Biochemist: A tryptophan stands out at this site, next to a proline in a loop amid otherwise helical surface. The target is a metal-binding protein from Cyanophyceae, possibly just one domain of it, and the binder is an antibody Fv.

Target: MSKHILFICKSCNAKSEQEHTSDPSDGTKLLNQLQILHQTWPHQADLEIREVGCLWTCSSPCAVAFSAPDKATYLFTQVPATESAKALLKFGEHYLASNDGTIPWKHFPEALQSASIAKIPSV

Starting Fv: VH: EVQLVESGGGLVQPGGSLRLSCAASGYTFTDYIMNWVRQAPGKGLEWVGWINIEYDYPTYAADFKRRFTFSLDTSKSTAYLQMNSLRAEDTAVYYCAKPPNDDPYTALVMHVWGQGTLVTVSS VL: DIQLTQSPSSLSASVGDRVTITCSASQDIGKYLNWYQQKPGKAPKVLIYFASNLQSGVPSRFSGSGSGTDFTLTISSLQPEDFATYYCQQTYNGPWTFGQGTKVEIK

Predicted starting complex, target first:
């Protein structure tokens, strides 16, 4: 099976230059929620969550991207750090099921319909 | 009041089978996961596995995967643990435990526990 | 499997003492560590989740710290009701595992 990845920028935050504190960055909050839900998710083996240092959209936290070979890539920015993790996994279910990565707008979870979205065609 | 009540424990001979029940009340049963944890007399806690209730999707610790089966009856708000080919080392108090209902940060926290039910495997 | 090793295995302390229990993981588990208290004859009770967050209703004398491989549960002023066995638990990867437990006895 082709590897499907949800990339998440851990360090993107309105507080992007803060030292390590007890208060997690926005990207870290979202990553932690995704990791928790992902462990109990039936499609865990089919979609990897991969943290990255930067998606070059740090002014628009949180930033995540869905990518797979021969599928379109979706970049979401301005994803709320809370309450978005379940929506991202629901989108991931549609992304896994799509042959070329095309997902009709009506299947985007509501929490992601207000995010800034870029679709990058497969090569 | 959120409650979990285990039942179905008892004395059984090696090689036998037993089905434990975990009856849930005081909340909407369809949330996240139900854990099973056991504790042999005088020993520590051992995770047996969980079932994702929304997806009816079980995950087992490796030692139990072939002998134990989780299932659900959502009309009765009840989770089941079917134990087969029981061995003396399966003697333990068996608990069900669940996270808080609606916080993804704590989805893997065992916040509510039942009282436990004793399974004794002896000739 | 991720192994968790608690230290000490048991201890005796007086009311009012500061008690520290450590939990070491066999690999980096970030902050995916919970602490539970279990009194004799009862089910466990969560004290701390995600390494350092105090569960609602748990007295503030309990605190947790650490990340990566080394974690600490601290009881700042031991009370008679704190006689119990304490367990750490990781939820970083399955199978989930518990430490072997630390029994705290009150002198």
């Amino acid at each position: 099976m082709s590897k499907h990845i949800l990339f998440i920028c851990k360090s993107c935050n309105a507080k992007s230059e803060q030292e390590h504190t007890s208060d997690p960055s926005d990207g870290t909050k979202l990553l932690n929620q995704l990791q928790i839900l992902h462990q109990t998710w039936p499609h865990q083996a089919d979609l990897e969550i991969r943290e990255v240092g930067c998606l070059w959209t740090c002014s628009s936290p949180c930033a995540v991207a869905f990518s797979a070979p021969d599928k379109a890539t979706y970049l979401f920015t301005q994803v709320p750090a809370t309450e978005s993790a379940k929506a991202l996994l629901k989108f991931g279910e549609h992304y896994l099921a799509s042959n070329d990565g095309t997902i009709p707008w009506k299947h985007f979870p509501e929490a992601l319909q207000s995010a800034s979205i870029a679709k990058i065609p497969s090569v | 009041e959120v409650q979990l009540v285990e039942s179905g424990g008892g004395l059984v001979q090696p090689g036998g089978s037993l089905r434990l029940s975990c009856a849930a009340s005081g909340y909407t049963f369809t949330d996240y996961i139900m854990n099973w944890v056991r504790q042999a007399p005088g020993k520590g806690l051992e995770w047996v596995g969980w079932i994702n209730i929304e997806y009816d999707y079980p995950t087992y610790a490796a030692d139990f995967k072939r002998r134990f089966t989780f299932s659900l009856d959502t009309s009765k708000s009840t989770a089941y643990l079917q134990m087969n080919s029981l061995r003396a080392e399966d003697t333990a108090v068996y608990y069900c435990a669940k996270p808080p209902n609606d916080d993804p940060y704590t989805a893997l926290v065992m916040h509510v526990w039942g009282q436990g039910t004793l399974v004794t495997v002896s000739s | 499997d991720i192994q968790l090793t608690q230290s000490p295995s048991s201890l005796s302390a007086s009311v009012g003492d500061r008690v520290t229990i450590t939990c070491s993981a066999s690999q980096d588990i970030g902050k995916y560590l919970n602490w539970y208290q279990q009194k004799p004859g009862k089910a466990p009770k969560v004290l701390i989740y995600f390494a350092s967050n105090l569960q609602s209703g748990v007295p503030s004398r309990f605190s947790g710290s650490g990340s990566g491989t080394d974690f600490t549960l601290t009881i700042s002023s031991l009370q008679p009701e704190d006689f119990a066995t304490y367990y750490c638990q990781q939820t970083y990867n399955g199978p989930w595992t518990f430490g072997q437990g630390t029994k705290v006895e009150i002198k």

Structural biologist: The structures and binding effects are all a model's predictions, presumably sensible estimates, and none is a measurement. Numbering runs sequentially along each chain. Binder residues carry VH or VL, and the others are the target's. Each variant is compared with the baseline, the best design so far.

Biochemist: What does VH p.Tyr55Asp/p.Leu108Met do?

Structural biologist: It is predicted to weaken binding. VH Tyr55, in CDR-H2, lies against that loop's Trp41 and Pro42 and hydrogen-bonds to Lys90 and Glu93, while VH Leu108, in CDR-H3, rests on Ile36. The variant cannot be placed reliably, so its contacts are unknown, and either substitution could be responsible.

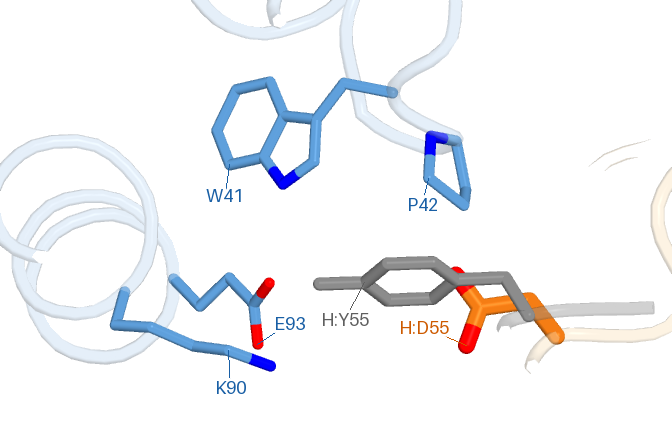
VH p.Tyr55Asp, laid onto the earlier pose near Trp41, Pro42, Lys90 and Glu93, with the old side chain gray, the new one orange and target residues blue. The close-ups each come from a single predicted structure, whose polar contacts are dashed; the text goes by what most predictions agree on, which may be fewer bonds.

Biochemist: And VH p.Tyr105Asp with VL p.Tyr32Phe?

Structural biologist: That variant is predicted to bind much more tightly, and it becomes the baseline. In CDR-H3, VH Tyr105 leans on Lys29 and Gln33, whereas the aspartate hydrogen-bonds to Gln33. In CDR-L1, VL Tyr32 hydrogen-bonds to Asn32, whereas phenylalanine, lacking the hydroxyl, sits against Ile36. VH Tyr32 loses touch with Leu37. A carboxylate suits an amide and a nonpolar ring suits isoleucine, but I cannot divide the credit.

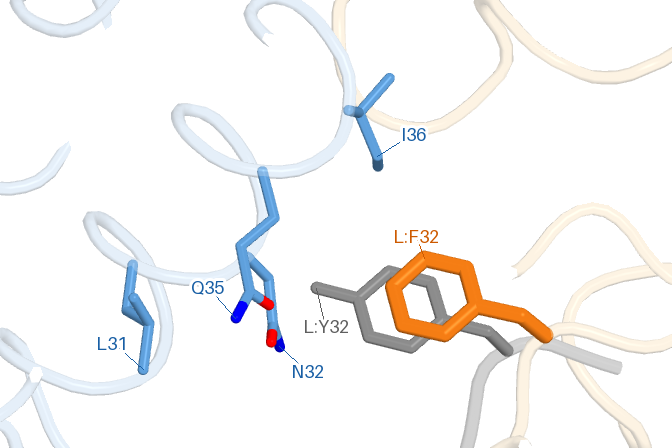
VL p.Tyr32Phe with the target's Leu31, Asn32, Gln35 and Ile36.

Biochemist: What about VL p.Phe32Arg?

Structural biologist: Binding is predicted to be much weaker. The phenylalanine covers Ile36, and with arginine the model finds no dependable arrangement of the complex. A flexible, charged side chain is probably a poor partner for that hydrophobic spot.

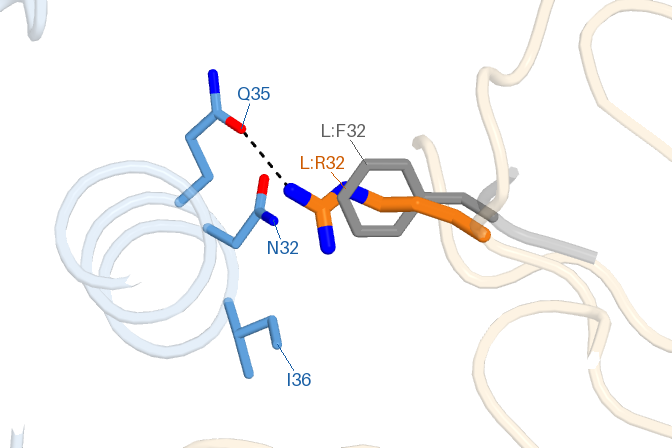
VL p.Phe32Arg beside the target's Asn32, Gln35 and Ile36.

Biochemist: How does VH p.Asn52Asp/p.Leu108Val fare?

Structural biologist: It is predicted to weaken binding greatly. In the baseline, VH Asn52 of CDR-H2 hydrogen-bonds to the backbone of Thr40, and VH Leu108 meets Ile36. Aspartate lacks asparagine's hydrogen-bond donor, and valine has less reach than leucine. Either could matter, but the variant's placement is too uncertain to tell.

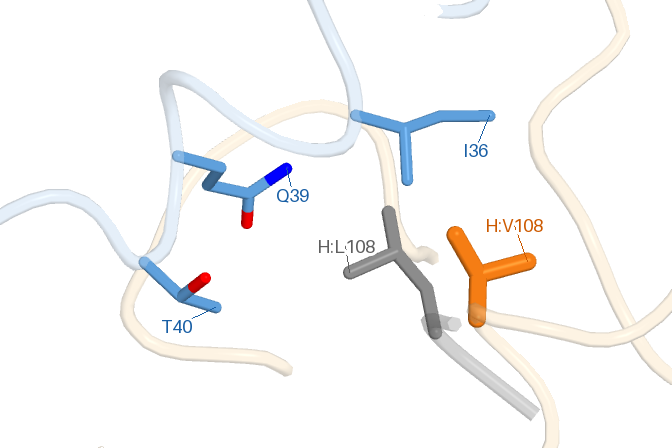
VH p.Leu108Val, laid onto the earlier pose, with Ile36, Gln39 and Thr40.

Biochemist: And VH p.Tyr55Asp on its own?

Structural biologist: The prediction is much weaker binding. The tyrosine fits against Trp41, Pro42 and Glu93 and hydrogen-bonds to Lys90 and Glu93. No trustworthy model of the variant emerges, but I infer that aspartate is too small to replace the ring, and its charge may be unwelcome near Glu93.

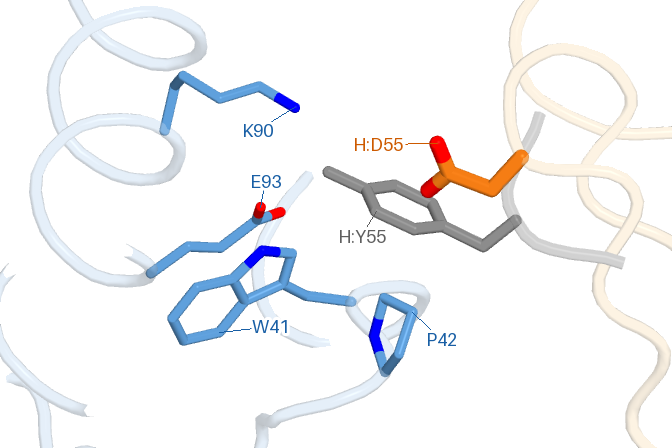
VH p.Tyr55Asp with Trp41, Pro42, Lys90 and Glu93.

Biochemist: What happens with VH p.Asp31Ser, in CDR-H1?

Structural biologist: It is predicted to strengthen binding, so it joins the baseline. Neither aspartate nor serine keeps a consistent contact with the target. The substitution removes a negative charge, but the contacts do not explain the gain.

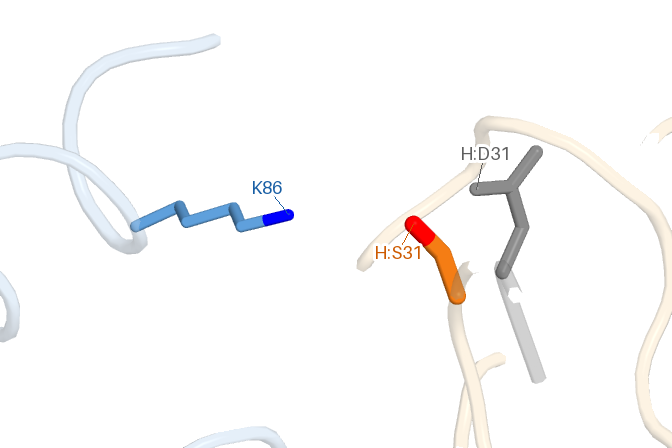
VH p.Asp31Ser and the target's Lys86.

Biochemist: What does VL p.Phe32Leu do?

Structural biologist: This variant is predicted to bind more weakly. In the current baseline the ring rests on Gln35, while leucine makes no lasting contact. Being hydrophobic seems insufficient here; the position probably needs the reach and flat face of an aromatic ring.

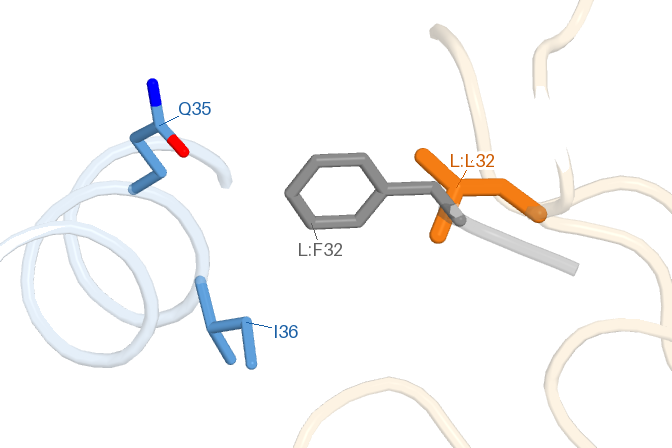
VL p.Phe32Leu near Gln35 and Ile36.

Biochemist: And VH p.Asn52Arg/p.Asp105Leu?

Structural biologist: Much weaker binding is predicted, with no credible placement on the target. The pair replaces the asparagine that bonds to the Thr40 backbone and the aspartate that touches and bonds to Gln33. Arginine may be too bulky for the former role, and leucine's side chain cannot hydrogen-bond, but their effects are not separable.

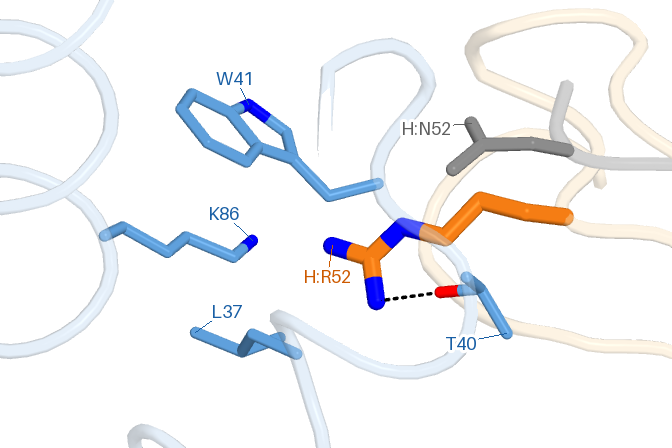
VH p.Asn52Arg with Leu37, Thr40, Trp41 and Lys86.

Biochemist: How about VH p.Asp105Thr?

Structural biologist: It is predicted to weaken binding. Threonine still touches Gln33 but does not keep the aspartate's hydrogen bond. That suggests the bond matters more than mere contact, since the earlier tyrosine also touches Gln33 without bonding to it.

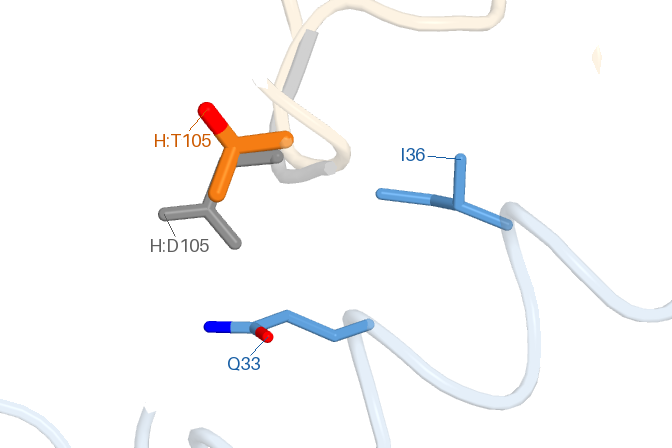
VH p.Asp105Thr beside Gln33 and Ile36.

Biochemist: What of VH p.Ile33Leu, in CDR-H1?

Structural biologist: Predicted binding is about the same, and the baseline keeps isoleucine. Both side chains sit against Thr40. They are equal in size and nonpolar, and this contact appears indifferent to where they branch.

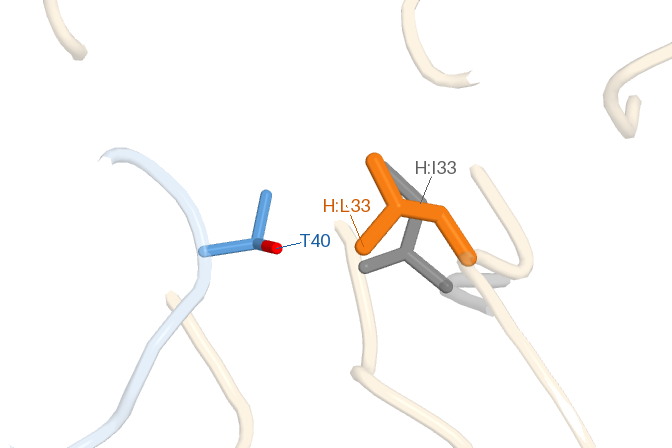
VH p.Ile33Leu next to Thr40.

Biochemist: And VL p.Pro95Val, in CDR-L3?

Structural biologist: The variant is predicted to bind more tightly and is the new baseline. Neither residue engages the target steadily, yet contacts shift elsewhere. VH Leu108 now meets Gln39, and VL Phe32 adds Ile36 and Gln39. Meanwhile, the VL Thr91 backbone and VL Trp96 lose their hydrogen bonds to Gln39. Removing proline's backbone constraint may let the loop settle differently, trading those bonds for packing.

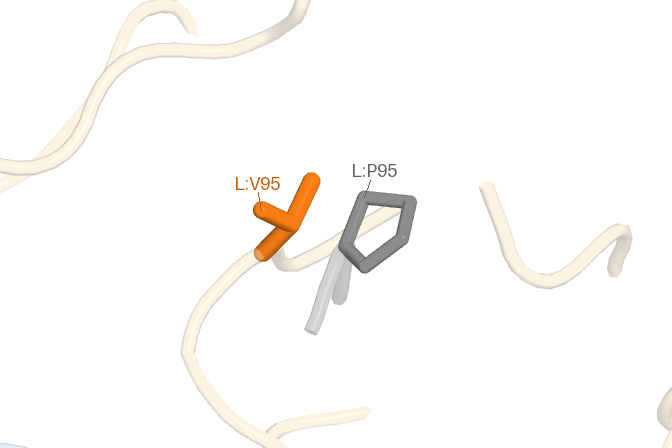
VL p.Pro95Val, with no target residue close enough to be drawn.

Biochemist: What does VL p.Asn93His do in that same loop?

Structural biologist: It leaves predicted binding essentially unchanged and is not kept. Asparagine and histidine both hydrogen-bond to Gln39 through their backbone, which probably explains why the side chain makes little difference.

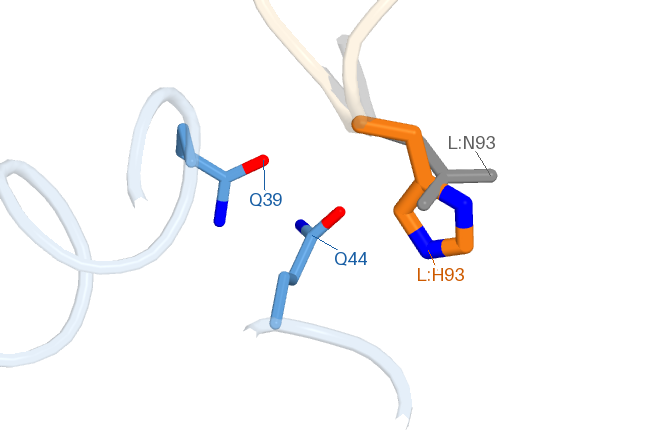
VL p.Asn93His with Gln39 and Gln44.

Biochemist: And VL p.Asn93Tyr?

Structural biologist: It is predicted to bind about as tightly as the baseline, so asparagine stays. The backbone bond to Gln39 persists, and tyrosine also hydrogen-bonds to His38 and lies against His38, Gln39 and Gln44. Those additions bring no evident benefit, so a larger contact area need not mean a better design.

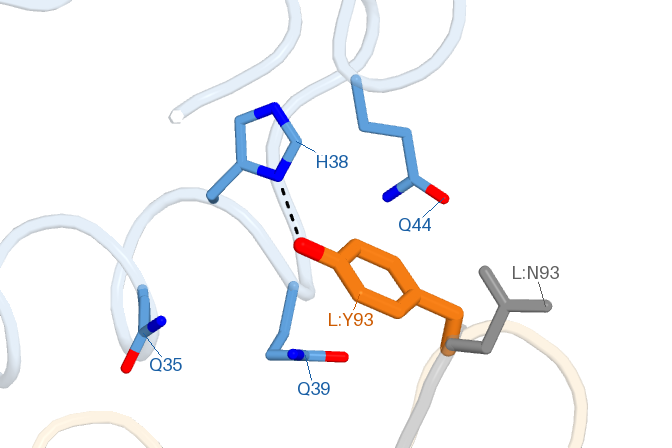
VL p.Asn93Tyr among Gln35, His38, Gln39 and Gln44.

Biochemist: How does VH p.Pro104Leu with VL p.Phe32Leu fare?

Structural biologist: The pair is predicted to weaken binding substantially. At VH position 104, in CDR-H3, leucine touches Gln33 and Leu37 just as proline does. VL Leu32, however, only grazes Gln39, where phenylalanine covers Gln35, Ile36 and Gln39. VH Asp105 stops packing against Gln33, VL Phe50 leaves Asn32, and VL Asn93 loses its backbone bond. In exchange, VH Tyr57 reaches Thr40 and the VL Thr91 backbone bonds to Gln39 again. The VL substitution is unfavorable alone on an earlier baseline, so it probably contributes; the proline's share is unresolved.

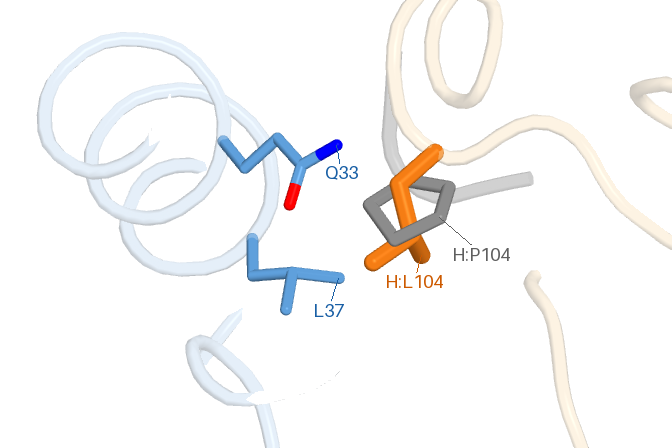
VH p.Pro104Leu with Gln33 and Leu37.

Biochemist: What about VL p.Phe32Tyr/p.Trp96Phe?

Structural biologist: Little change in binding is predicted, and the baseline stands. VL Tyr32 only brushes Gln35, Ile36 and Gln39, where phenylalanine sits closely. VL Trp96 in CDR-L3 just skims Thr40, and its replacement has no consistent contact. The VL Gly94 backbone gains a hydrogen bond to Gln39, while VL Phe50 loses Ile36. Either aromatic ring may serve at VL position 32, though the paired substitutions could offset each other.

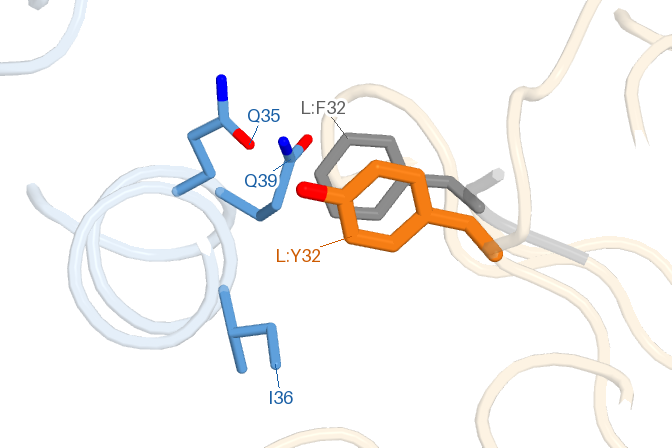
VL p.Phe32Tyr with Gln35, Ile36 and Gln39.

Biochemist: Which design is best overall?

Structural biologist: The one carrying VH p.Asp31Ser/p.Tyr105Asp and VL p.Tyr32Phe/p.Pro95Val. It is predicted to bind much more tightly than the starting Fv, and its interface is modelled with confidence.

Final Fv: VH: EVQLVESGGGLVQPGGSLRLSCAASGYTFTSYIMNWVRQAPGKGLEWVGWINIEYDYPTYAADFKRRFTFSLDTSKSTAYLQMNSLRAEDTAVYYCAKPPNDDPDTALVMHVWGQGTLVTVSS VL: DIQLTQSPSSLSASVGDRVTITCSASQDIGKFLNWYQQKPGKAPKVLIYFASNLQSGVPSRFSGSGSGTDFTLTISSLQPEDFATYYCQQTYNGVWTFGQGTKVEIK

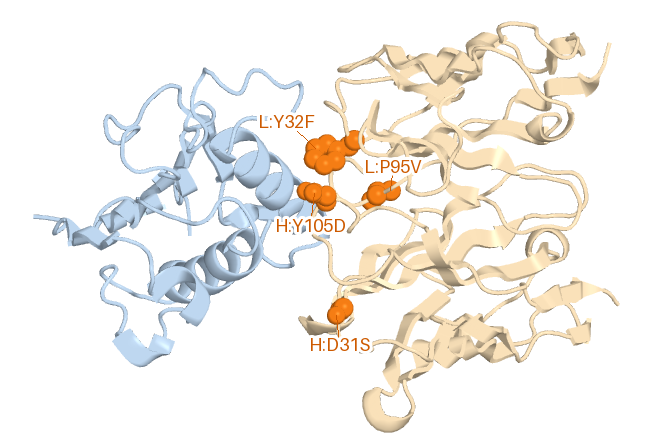
The whole final complex, with the target pale blue, the binder pale orange and side chains that differ from the start as orange spheres.

Biochemist: So what does this target want from a binder?

Structural biologist: Around Trp41 and Pro42, the predictions favor tyrosine at VH position 55, offering both a ring and hydrogen bonds to Trp41, Lys90 and Glu93. Nearby, VH Glu54 forms salt bridges with Lys86 and Lys90, and VH Trp50 and VH Tyr57 cover Thr40 and Pro42, respectively, though none of these is varied. Thr40 accepts isoleucine or leucine at VH position 33, and its backbone bonds to VH Asn52.

Along the helix, they favor an aromatic ring at VL position 32, over Gln35, Ile36 and Gln39, and a hydrogen-bonding aspartate at VH position 105, facing Gln33. VH Tyr32, VH Pro104, VH Leu108 and VL Phe50 complete the packing. VL position 93 works through its backbone and tolerates different side chains, while VH Ser31 and VL Val95 are favored without steady contacts of their own.

The predictions argue against aspartate at VH position 55, threonine at VH position 105, and arginine or leucine at VL position 32. They also suggest keeping VH Asn52, VH Pro104 and VH Leu108, although that evidence comes only from paired substitutions.